# Fitting a nanobody to a strand edge and an acidic loop

How does one small protein hold on to a surface that is greasy in one place and negatively charged next door? Hydrophobic side chains need covering, carboxylates need compensation for any water they lose, and exposed backbone needs hydrogen-bond partners. That is the problem our nanobody faces on its target, a DUF2577 domain-containing protein from Bacillaceae.

Here is the target: MRHVPGEKSDPFSDFAKMIKKTGHNKDVTLAFGIVTKTDPLTVKLDDTGLETSTLVPLGHLLPAYYPAHIIFNDSLGQREASIMIDNELDQNDRVAVIYDDTDNKITGFILDKVEV

And here is our starting binder: DVQLVESGGGLVQPGGSLRLSCAASGFTFSSKIMGWFRQAPGKEREFIGAISRRYGVALYAISERGRFTISRDNSKNTLYLQMNSLRPEDTAVYYCAASKSLSIFTVLEEDIEYWGQGTLVTVSS

Predicted structure:
Amino acid sequence: MRHVPGEKSDPFSDFAKMIKKTGHNKDVTLAFGIVTKTDPLTVKLDDTGLETSTLVPLGHLLPAYYPAHIIFNDSLGQREASIMIDNELDQNDRVAVIYDDTDNKITGFILDKVEV
Amino acid sequence: DVQLVESGGGLVQPGGSLRLSCAASGFTFSSKIMGWFRQAPGKEREFIGAISRRYGVALYAISERGRFTISRDNSKNTLYLQMNSLRPEDTAVYYCAASKSLSIFTVLEEDIEYWGQGTLVTVSS
Repeated sequence: MRHVPGEKSDPFSDFAKMIKKTGHNKDVTLAFGIVTKTDPLTVKLDDTGLETSTLVPLGHLLPAYYPAHIIFNDSLGQREASIMIDNELDQNDRVAVIYDDTDNKITGFILDKVEV
Repeated sequence: DVQLVESGGGLVQPGGSLRLSCAASGFTFSSKIMGWFRQAPGKEREFIGAISRRYGVALYAISERGRFTISRDNSKNTLYLQMNSLRPEDTAVYYCAASKSLSIFTVLEEDIEYWGQGTLVTVSS
């Protein structure tokens, strides 16, 4: 008995669709690159040679400040303050990235600076 | 060679405003965390605040929250301090400073790589 497509699905067709959905896997590419510009932030990917400004740096590559106790080894003693940590990327930094280029649209993240 | 040159200081009445500028040359301005300090007569130099390299994230000393605003323009190699609601206690020489570290700014003067010459701000009626 054949079901008309689009009107009402049968249990076998629904099961097959579920298998296809749960079996689908979206691949991402782990790659290295080099920062070529910082405004806008631009990376040249080693694997493709393409430059892109569409990668988002992870939060630790952005500036932040943190509460701290600053201990002086002199008569000033200990004081509470905040420190700024600014791990922003610079031109010529080597980076590890993870990205997806589905439909000729590079999207992804800059994970961290790397030493090579 | 490296220079940090402050300007915009002067005499202002209590409740007034001033905008200080710090022109930088001789180094890559956008690669440095920049800060402002001040020194009142007879007192030690004190931290006012700092600003991140490119994202405009600013850190202020608790006592200066709400009255002072730090900004920078990397295309002009210039650091700014907007001071509002000025009080006689704000009378001081104001210094801009560049951190030794590219990634960490502390209030320790030993961690400052470059200092400006300073600009005097006097708040008096």

Every structure and binding effect we discuss is a model's educated guess, computed rather than measured. Numbering runs sequentially along each chain, not by an antibody scheme. Each design is built from, and compared with, the best so far, which I call the parent sequence.

## The binding loops and the acidic patch

We begin with Ala50→Val + Tyr55→Leu in CDR2, and this binder is predicted to underperform the parent sequence. Ala50 only grazes target Met84, while Tyr55 rests against target Leu62, Pro63 and Glu88. The variant cannot be placed reliably. Losing the ring may cost packing, but either change could be responsible.

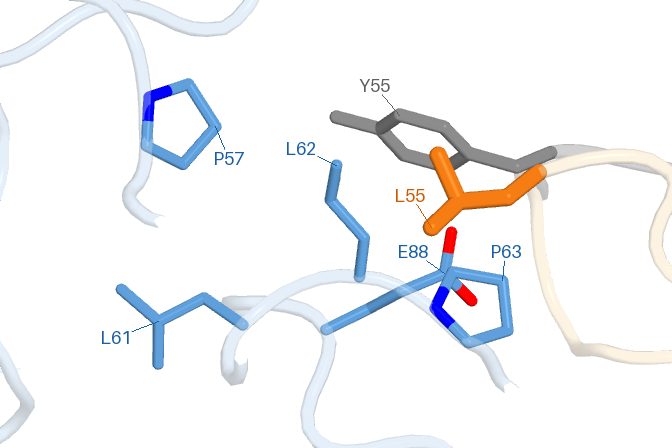
Tyr55→Leu overlaid near target Leu62, Pro63 and Glu88, with the old side chain gray, the new one orange and target residues blue. In every panel, a dashed line is a polar contact in that particular model; some don't hold up in repeat predictions, and the text doesn't count them.

Ile33→Ala + Ser103→Gly probably makes a worse binder, by the prediction. In CDR1, Ile33 leans on target Asp86, and in CDR3, Ser103 pairs backbone to backbone with that same residue. No dependable complex emerges. Alanine offers less surface and glycine may loosen the loop, though we cannot separate the two effects.

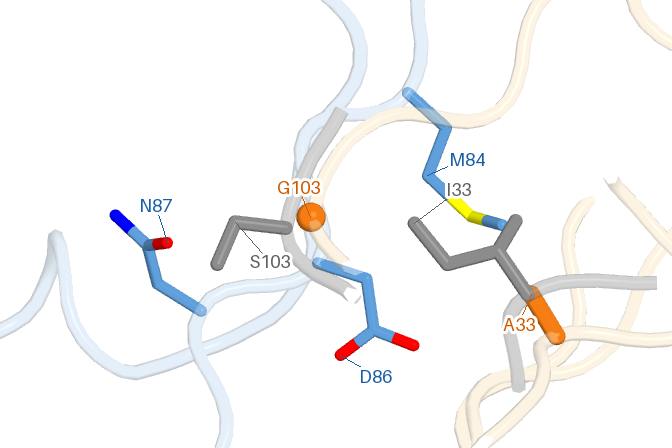
Ile33→Ala + Ser103→Gly beside target Met84, Asp86 and Asn87.

With Arg53→Met in place, the modelled binder plausibly binds far worse. From CDR2, Arg53 forms salt bridges with target Asp86, Glu88 and Asp90 and hydrogen-bonds to that loop's backbone. The variant's placement is uncertain, but methionine is long and uncharged, so length alone appears insufficient.

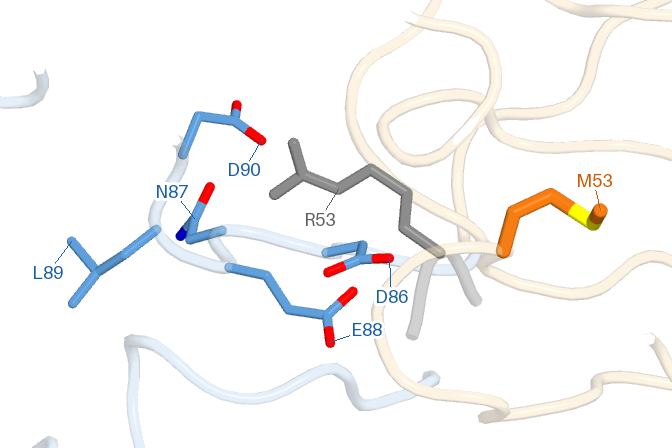
Arg53→Met overlaid near target Asp86, Glu88 and Asp90.

Ser52→Gln + Arg53→Tyr is predicted to be strongly unfavorable for binding. Little Ser52 sits against target Pro63, where glutamine may be crowded, and tyrosine cannot replace arginine's salt bridges. Without a trustworthy structure, both explanations remain inferences.

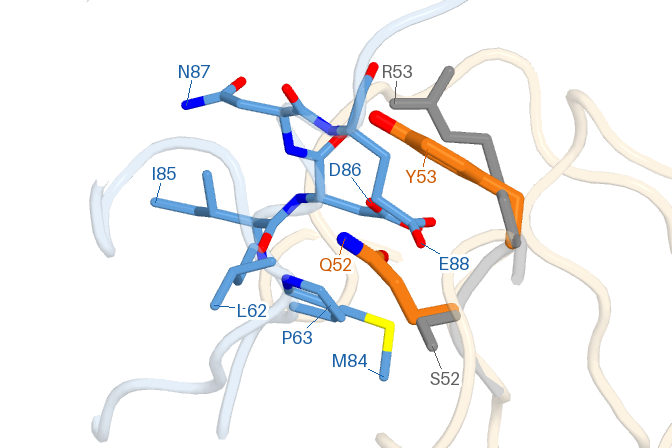
Ser52→Gln + Arg53→Tyr overlaid near target Pro63, Asp86 and Glu88.

Arg53→Leu seems to diminish predicted affinity sharply. Again the model finds no convincing arrangement. Leucine would bring only hydrocarbon to the target's carboxylates, presumably displacing water while offering nothing in return.

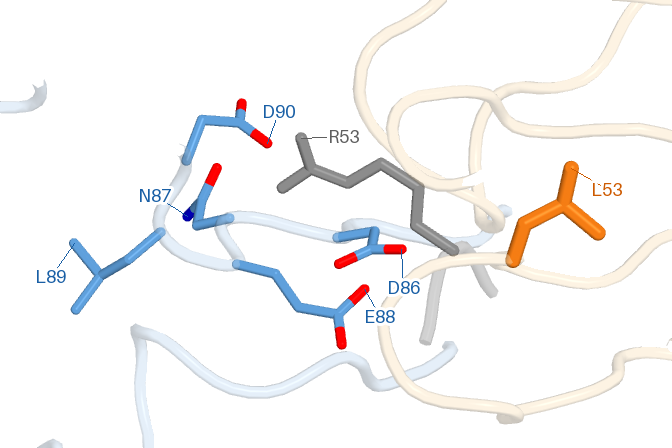
Arg53→Leu overlaid on the target loop from Asp86 to Asp90.

The Val57→Lys + Ile104→Val variant shows essentially unchanged predicted binding. In CDR2, Lys57 keeps valine's contacts with target Pro63 and Tyr65 and adds a hydrogen bond to the backbone of that proline. In CDR3, position 104 only brushes the target either way. An extra hydrogen bond need not bring a gain, and we keep the parent sequence.

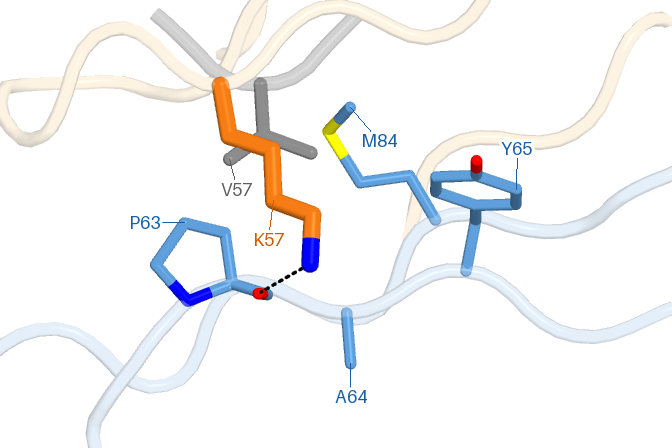
Val57→Lys beside target Pro63 and Tyr65.

The binder with Arg53→Lys is predicted to outbind the parent sequence. Lysine retains the salt bridge to target Asp90, along with packing and backbone hydrogen bonds at target Asp86 and Glu88, but gives up the salt bridges to those two. Elsewhere, binder Ser31 gains a hydrogen bond to target Asp90, and binder Tyr55 stops packing against target Glu88. Perhaps the smaller cation simply fits this loop better. We carry Lys53 forward.

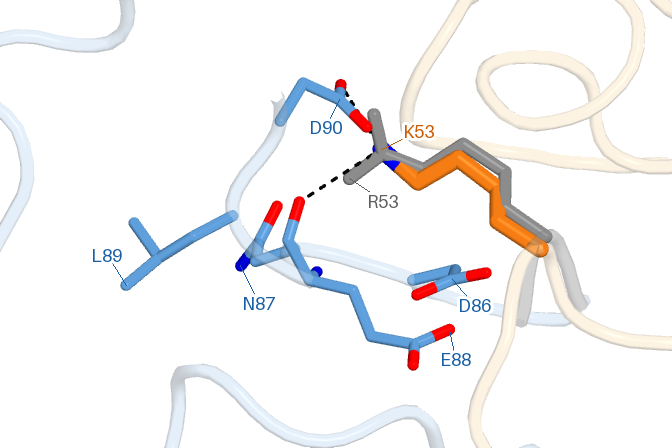
Arg53→Lys among target Asp86, Glu88 and Asp90.

## The strand edge and its flanks

Ser103→Asn probably gives a far worse binder, according to the model. Ser103 bonds to target Asp86 through its backbone, just as binder Phe105 does to target Met84. We have no reliable new structure, but a larger side chain might disturb this close pairing.

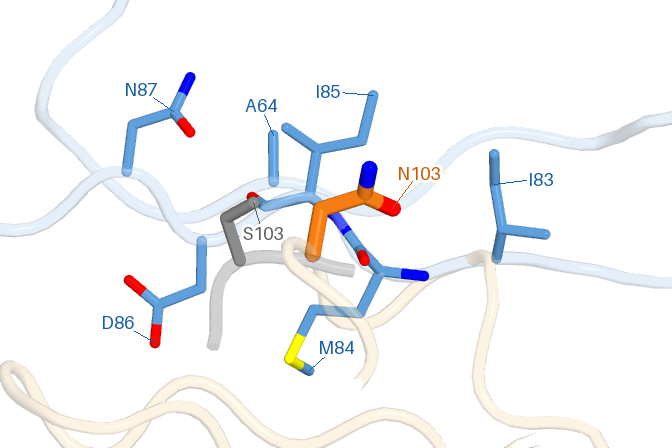
Ser103→Asn overlaid near target Met84, Ile85 and Asp86.

With Leu102→Lys in place, the computed binder plausibly holds the target far less well. This CDR3 leucine hardly reaches target Asp86, and the variant has no clear placement. The contacts do not explain so large a loss.

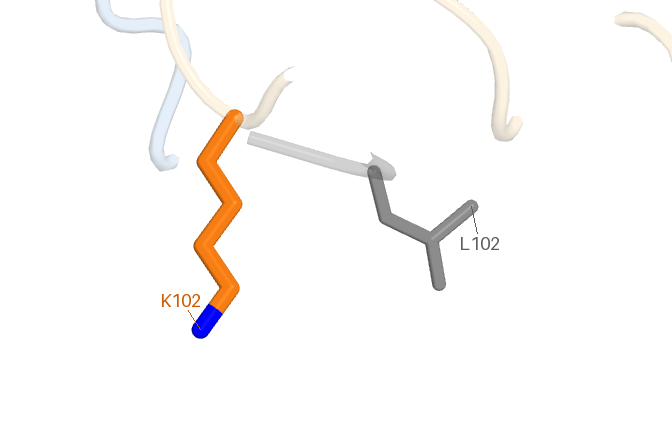
Leu102→Lys overlaid on the earlier pose, with no target residue near enough to draw.

Arg54→His + Tyr55→Lys is expected to be strongly unfavorable for binding. In CDR2, Arg54 lies against target Thr38 and forms a salt bridge with target Asp90, while Tyr55 covers target Leu62 and Pro63. The new complex is uncertain. Mostly neutral histidine would likely forfeit the bridge, and lysine lacks tyrosine's flat face.

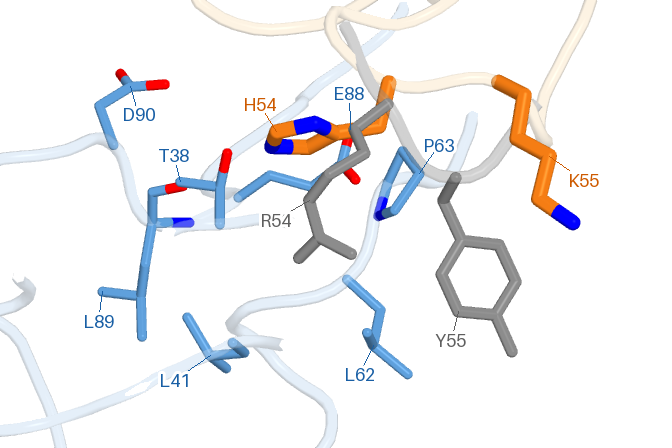
Arg54→His + Tyr55→Lys overlaid near target Thr38, Leu62, Pro63 and Asp90.

Leu102→Lys + Val107→Pro seems to enhance predicted affinity. Lys102 stays at the margin of target Asp86. Pro107 settles onto target Ala81, which valine only skimmed, and binder Lys53 is no longer close to the like charge of target Lys113. We have seen Lys102 alone fare badly in this same parent sequence, so proline makes the difference here, perhaps by stiffening CDR3. Whether the lysine helps alongside it is unknown. Both changes go forward.

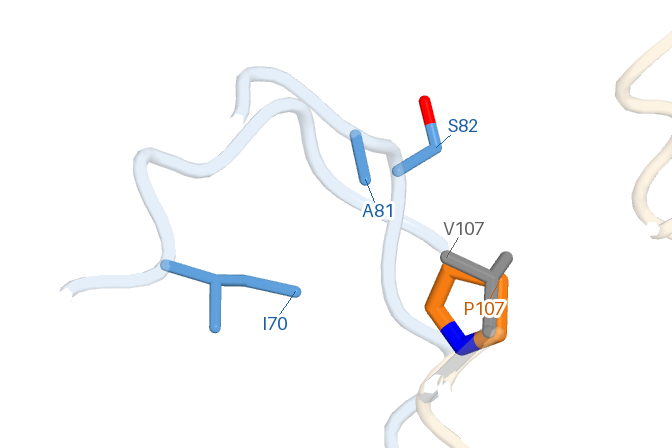
Val107→Pro beside target Ile70, Ala81 and Ser82.

The Lys53→Ile + Ser103→Arg variant shows much poorer predicted binding. It removes the charge that pairs with target Asp90 and adds bulk where the binder's backbone meets target Asp86. No credible pose results. A new cation at 103 apparently cannot stand in for the one at 53.

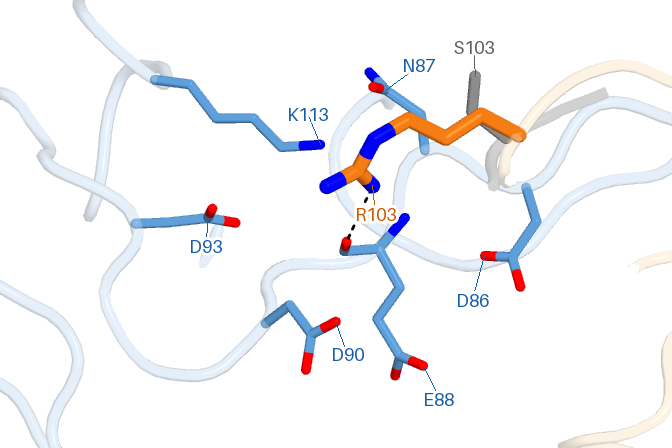
Ser103→Arg with target Asp86, Glu88, Asp90 and Lys113.

## Around the target's Pro63 and Tyr65

The binder with Ile51→Trp + Val57→Trp is predicted to fall far short of the parent sequence. In CDR2, Ile51 scarcely meets target Met84, and Val57 lies on target Pro63 and Tyr65. The model cannot place this variant with confidence. Two large rings may crowd the interface or distort the loop.

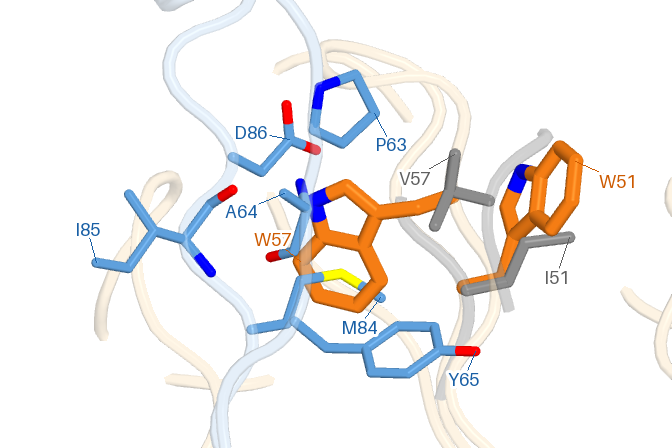
Ile51→Trp + Val57→Trp overlaid near target Pro63, Tyr65 and Met84.

Ser31→His + Tyr55→Pro is probably a worse binder, as modelled. In CDR1, His31 packs against target Asp90, which serine only just reaches in the current parent sequence. Pro55, however, has no stable target contact, losing tyrosine's packing and its backbone hydrogen bond to target Glu88. Binder Lys53 also loses its backbone bond to that glutamate, and binder Val57 leaves target Tyr65. Proline, with its restricted backbone and no amide hydrogen, may be reshaping CDR2.

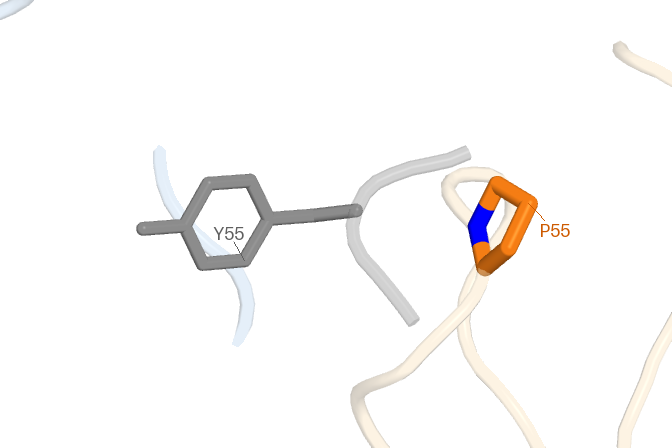
Tyr55→Pro with the old binder laid onto the new pose and no target residue near enough to draw.

With Ser52→His + Thr106→Ile in place, the binder plausibly binds far worse in the prediction. His52 keeps serine's contact with target Pro63, reaches target Met84 and Asp86, and hydrogen-bonds to the backbone of target Ile85. But look at the neighbors: binder Val57 comes off target Pro63 and Tyr65, and binder Lys53 loses its backbone bond to target Glu88. In CDR3, Ile106 merely grazes target Ile83, where threonine packed. The histidine may gain its contacts by wedging the loop away, although the second change could also contribute.

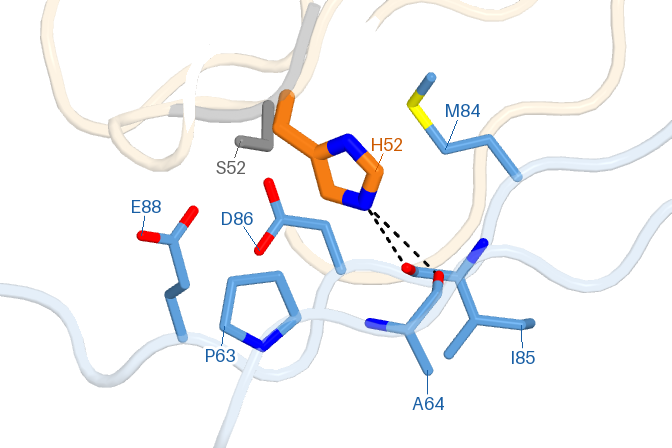
Ser52→His among target Pro63, Met84, Ile85 and Asp86.

Ile33→Leu + Leu59→Met is predicted to be favorable for binding. Both positions keep their partners: target Asp86 for Leu33, and target Tyr65, Ser82, Ile83 and Met84 for Met59 in CDR2. Binder Pro107 shifts from target Ala81 onto target Ile70 and Phe72, while Glu44 in the binder's framework comes near the like charge of target Asp74. A subtly better fit may outweigh that repulsion, but we cannot credit either change alone. We carry both forward.

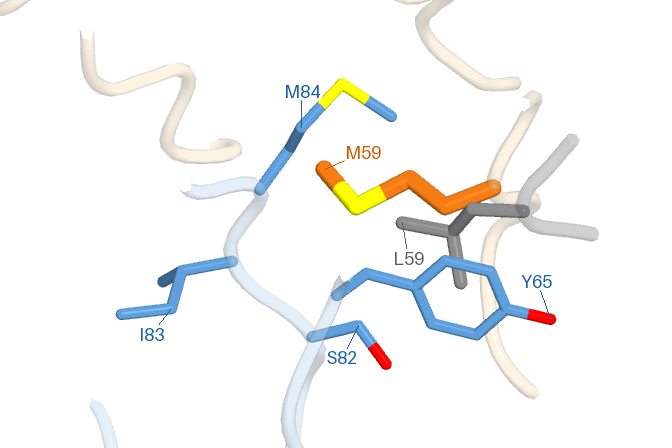
Leu59→Met against target Tyr65, Ser82, Ile83 and Met84.

Lys53→Tyr + Tyr55→Arg seems to diminish computed affinity greatly. Tyr53 still touches target Asp86 and Asp90, but its salt bridge is gone. Arg55 makes a bridge to target Glu88 while giving up target Pro63, and binder Lys102 makes another to target Asp90. Binder Pro107 trades target Ile70 for Ala81. These new charge pairs do not rescue the design, which suggests that it matters where a charge sits. The parent sequence stays.

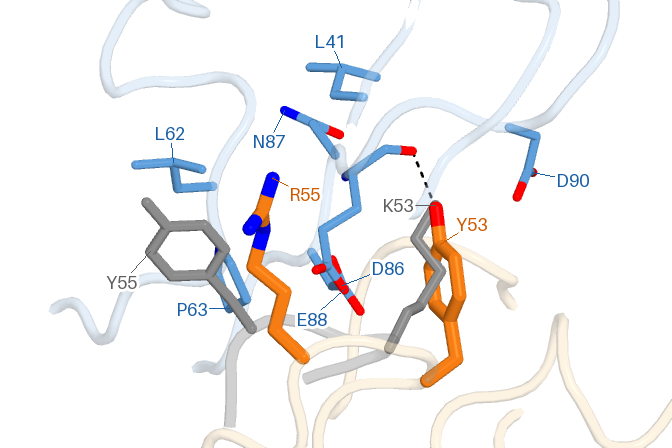
Lys53→Tyr + Tyr55→Arg with target Leu62, Pro63, Asp86, Glu88 and Asp90.

## The whole interface

Our best design carries Ile33→Leu + Arg53→Lys + Leu59→Met + Leu102→Lys + Val107→Pro. It is predicted to bind far better than the start, and its interface is modelled with confidence.

Here is its sequence: DVQLVESGGGLVQPGGSLRLSCAASGFTFSSKLMGWFRQAPGKEREFIGAISKRYGVAMYAISERGRFTISRDNSKNTLYLQMNSLRPEDTAVYYCAASKSKSIFTPLEEDIEYWGQGTLVTVSS

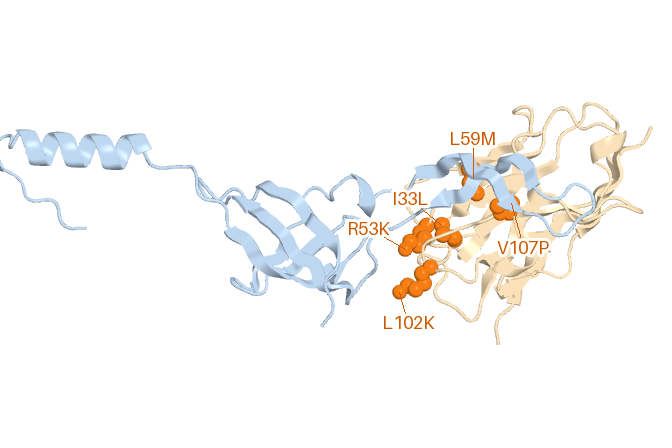
The final complex, with the target pale blue, the binder pale orange and side chains that differ from the start as orange spheres.

So what does this target want? At its acidic loop, the predictions favor a positive side chain at binder position 53, with lysine ahead of arginine. Every design with an uncharged residue there fares far worse. Binder Arg54 and Ser31 supply further polar partners for target Asp90, and binder Leu33 packs against target Asp86.

Next door, they favor a close hydrophobic fit. Binder Tyr55, Val57 and Met59 cover the target surface around Leu62, Pro63, Tyr65 and Met84, while binder Pro107 and Leu108 cover target Ile70 and Phe72. Along the strand edge, binder Ser103 and Phe105 provide the backbone pairing, with serine preferred over asparagine at 103.

The predictions argue against Lys102 without Pro107. More tentatively, since these changes come in pairs, they also argue against bulky residues at binder positions 51 and 52, tryptophan at 57, glycine or arginine at 103, and replacing Tyr55. Throughout, they favor judging a new contact together with whatever it costs its neighbors.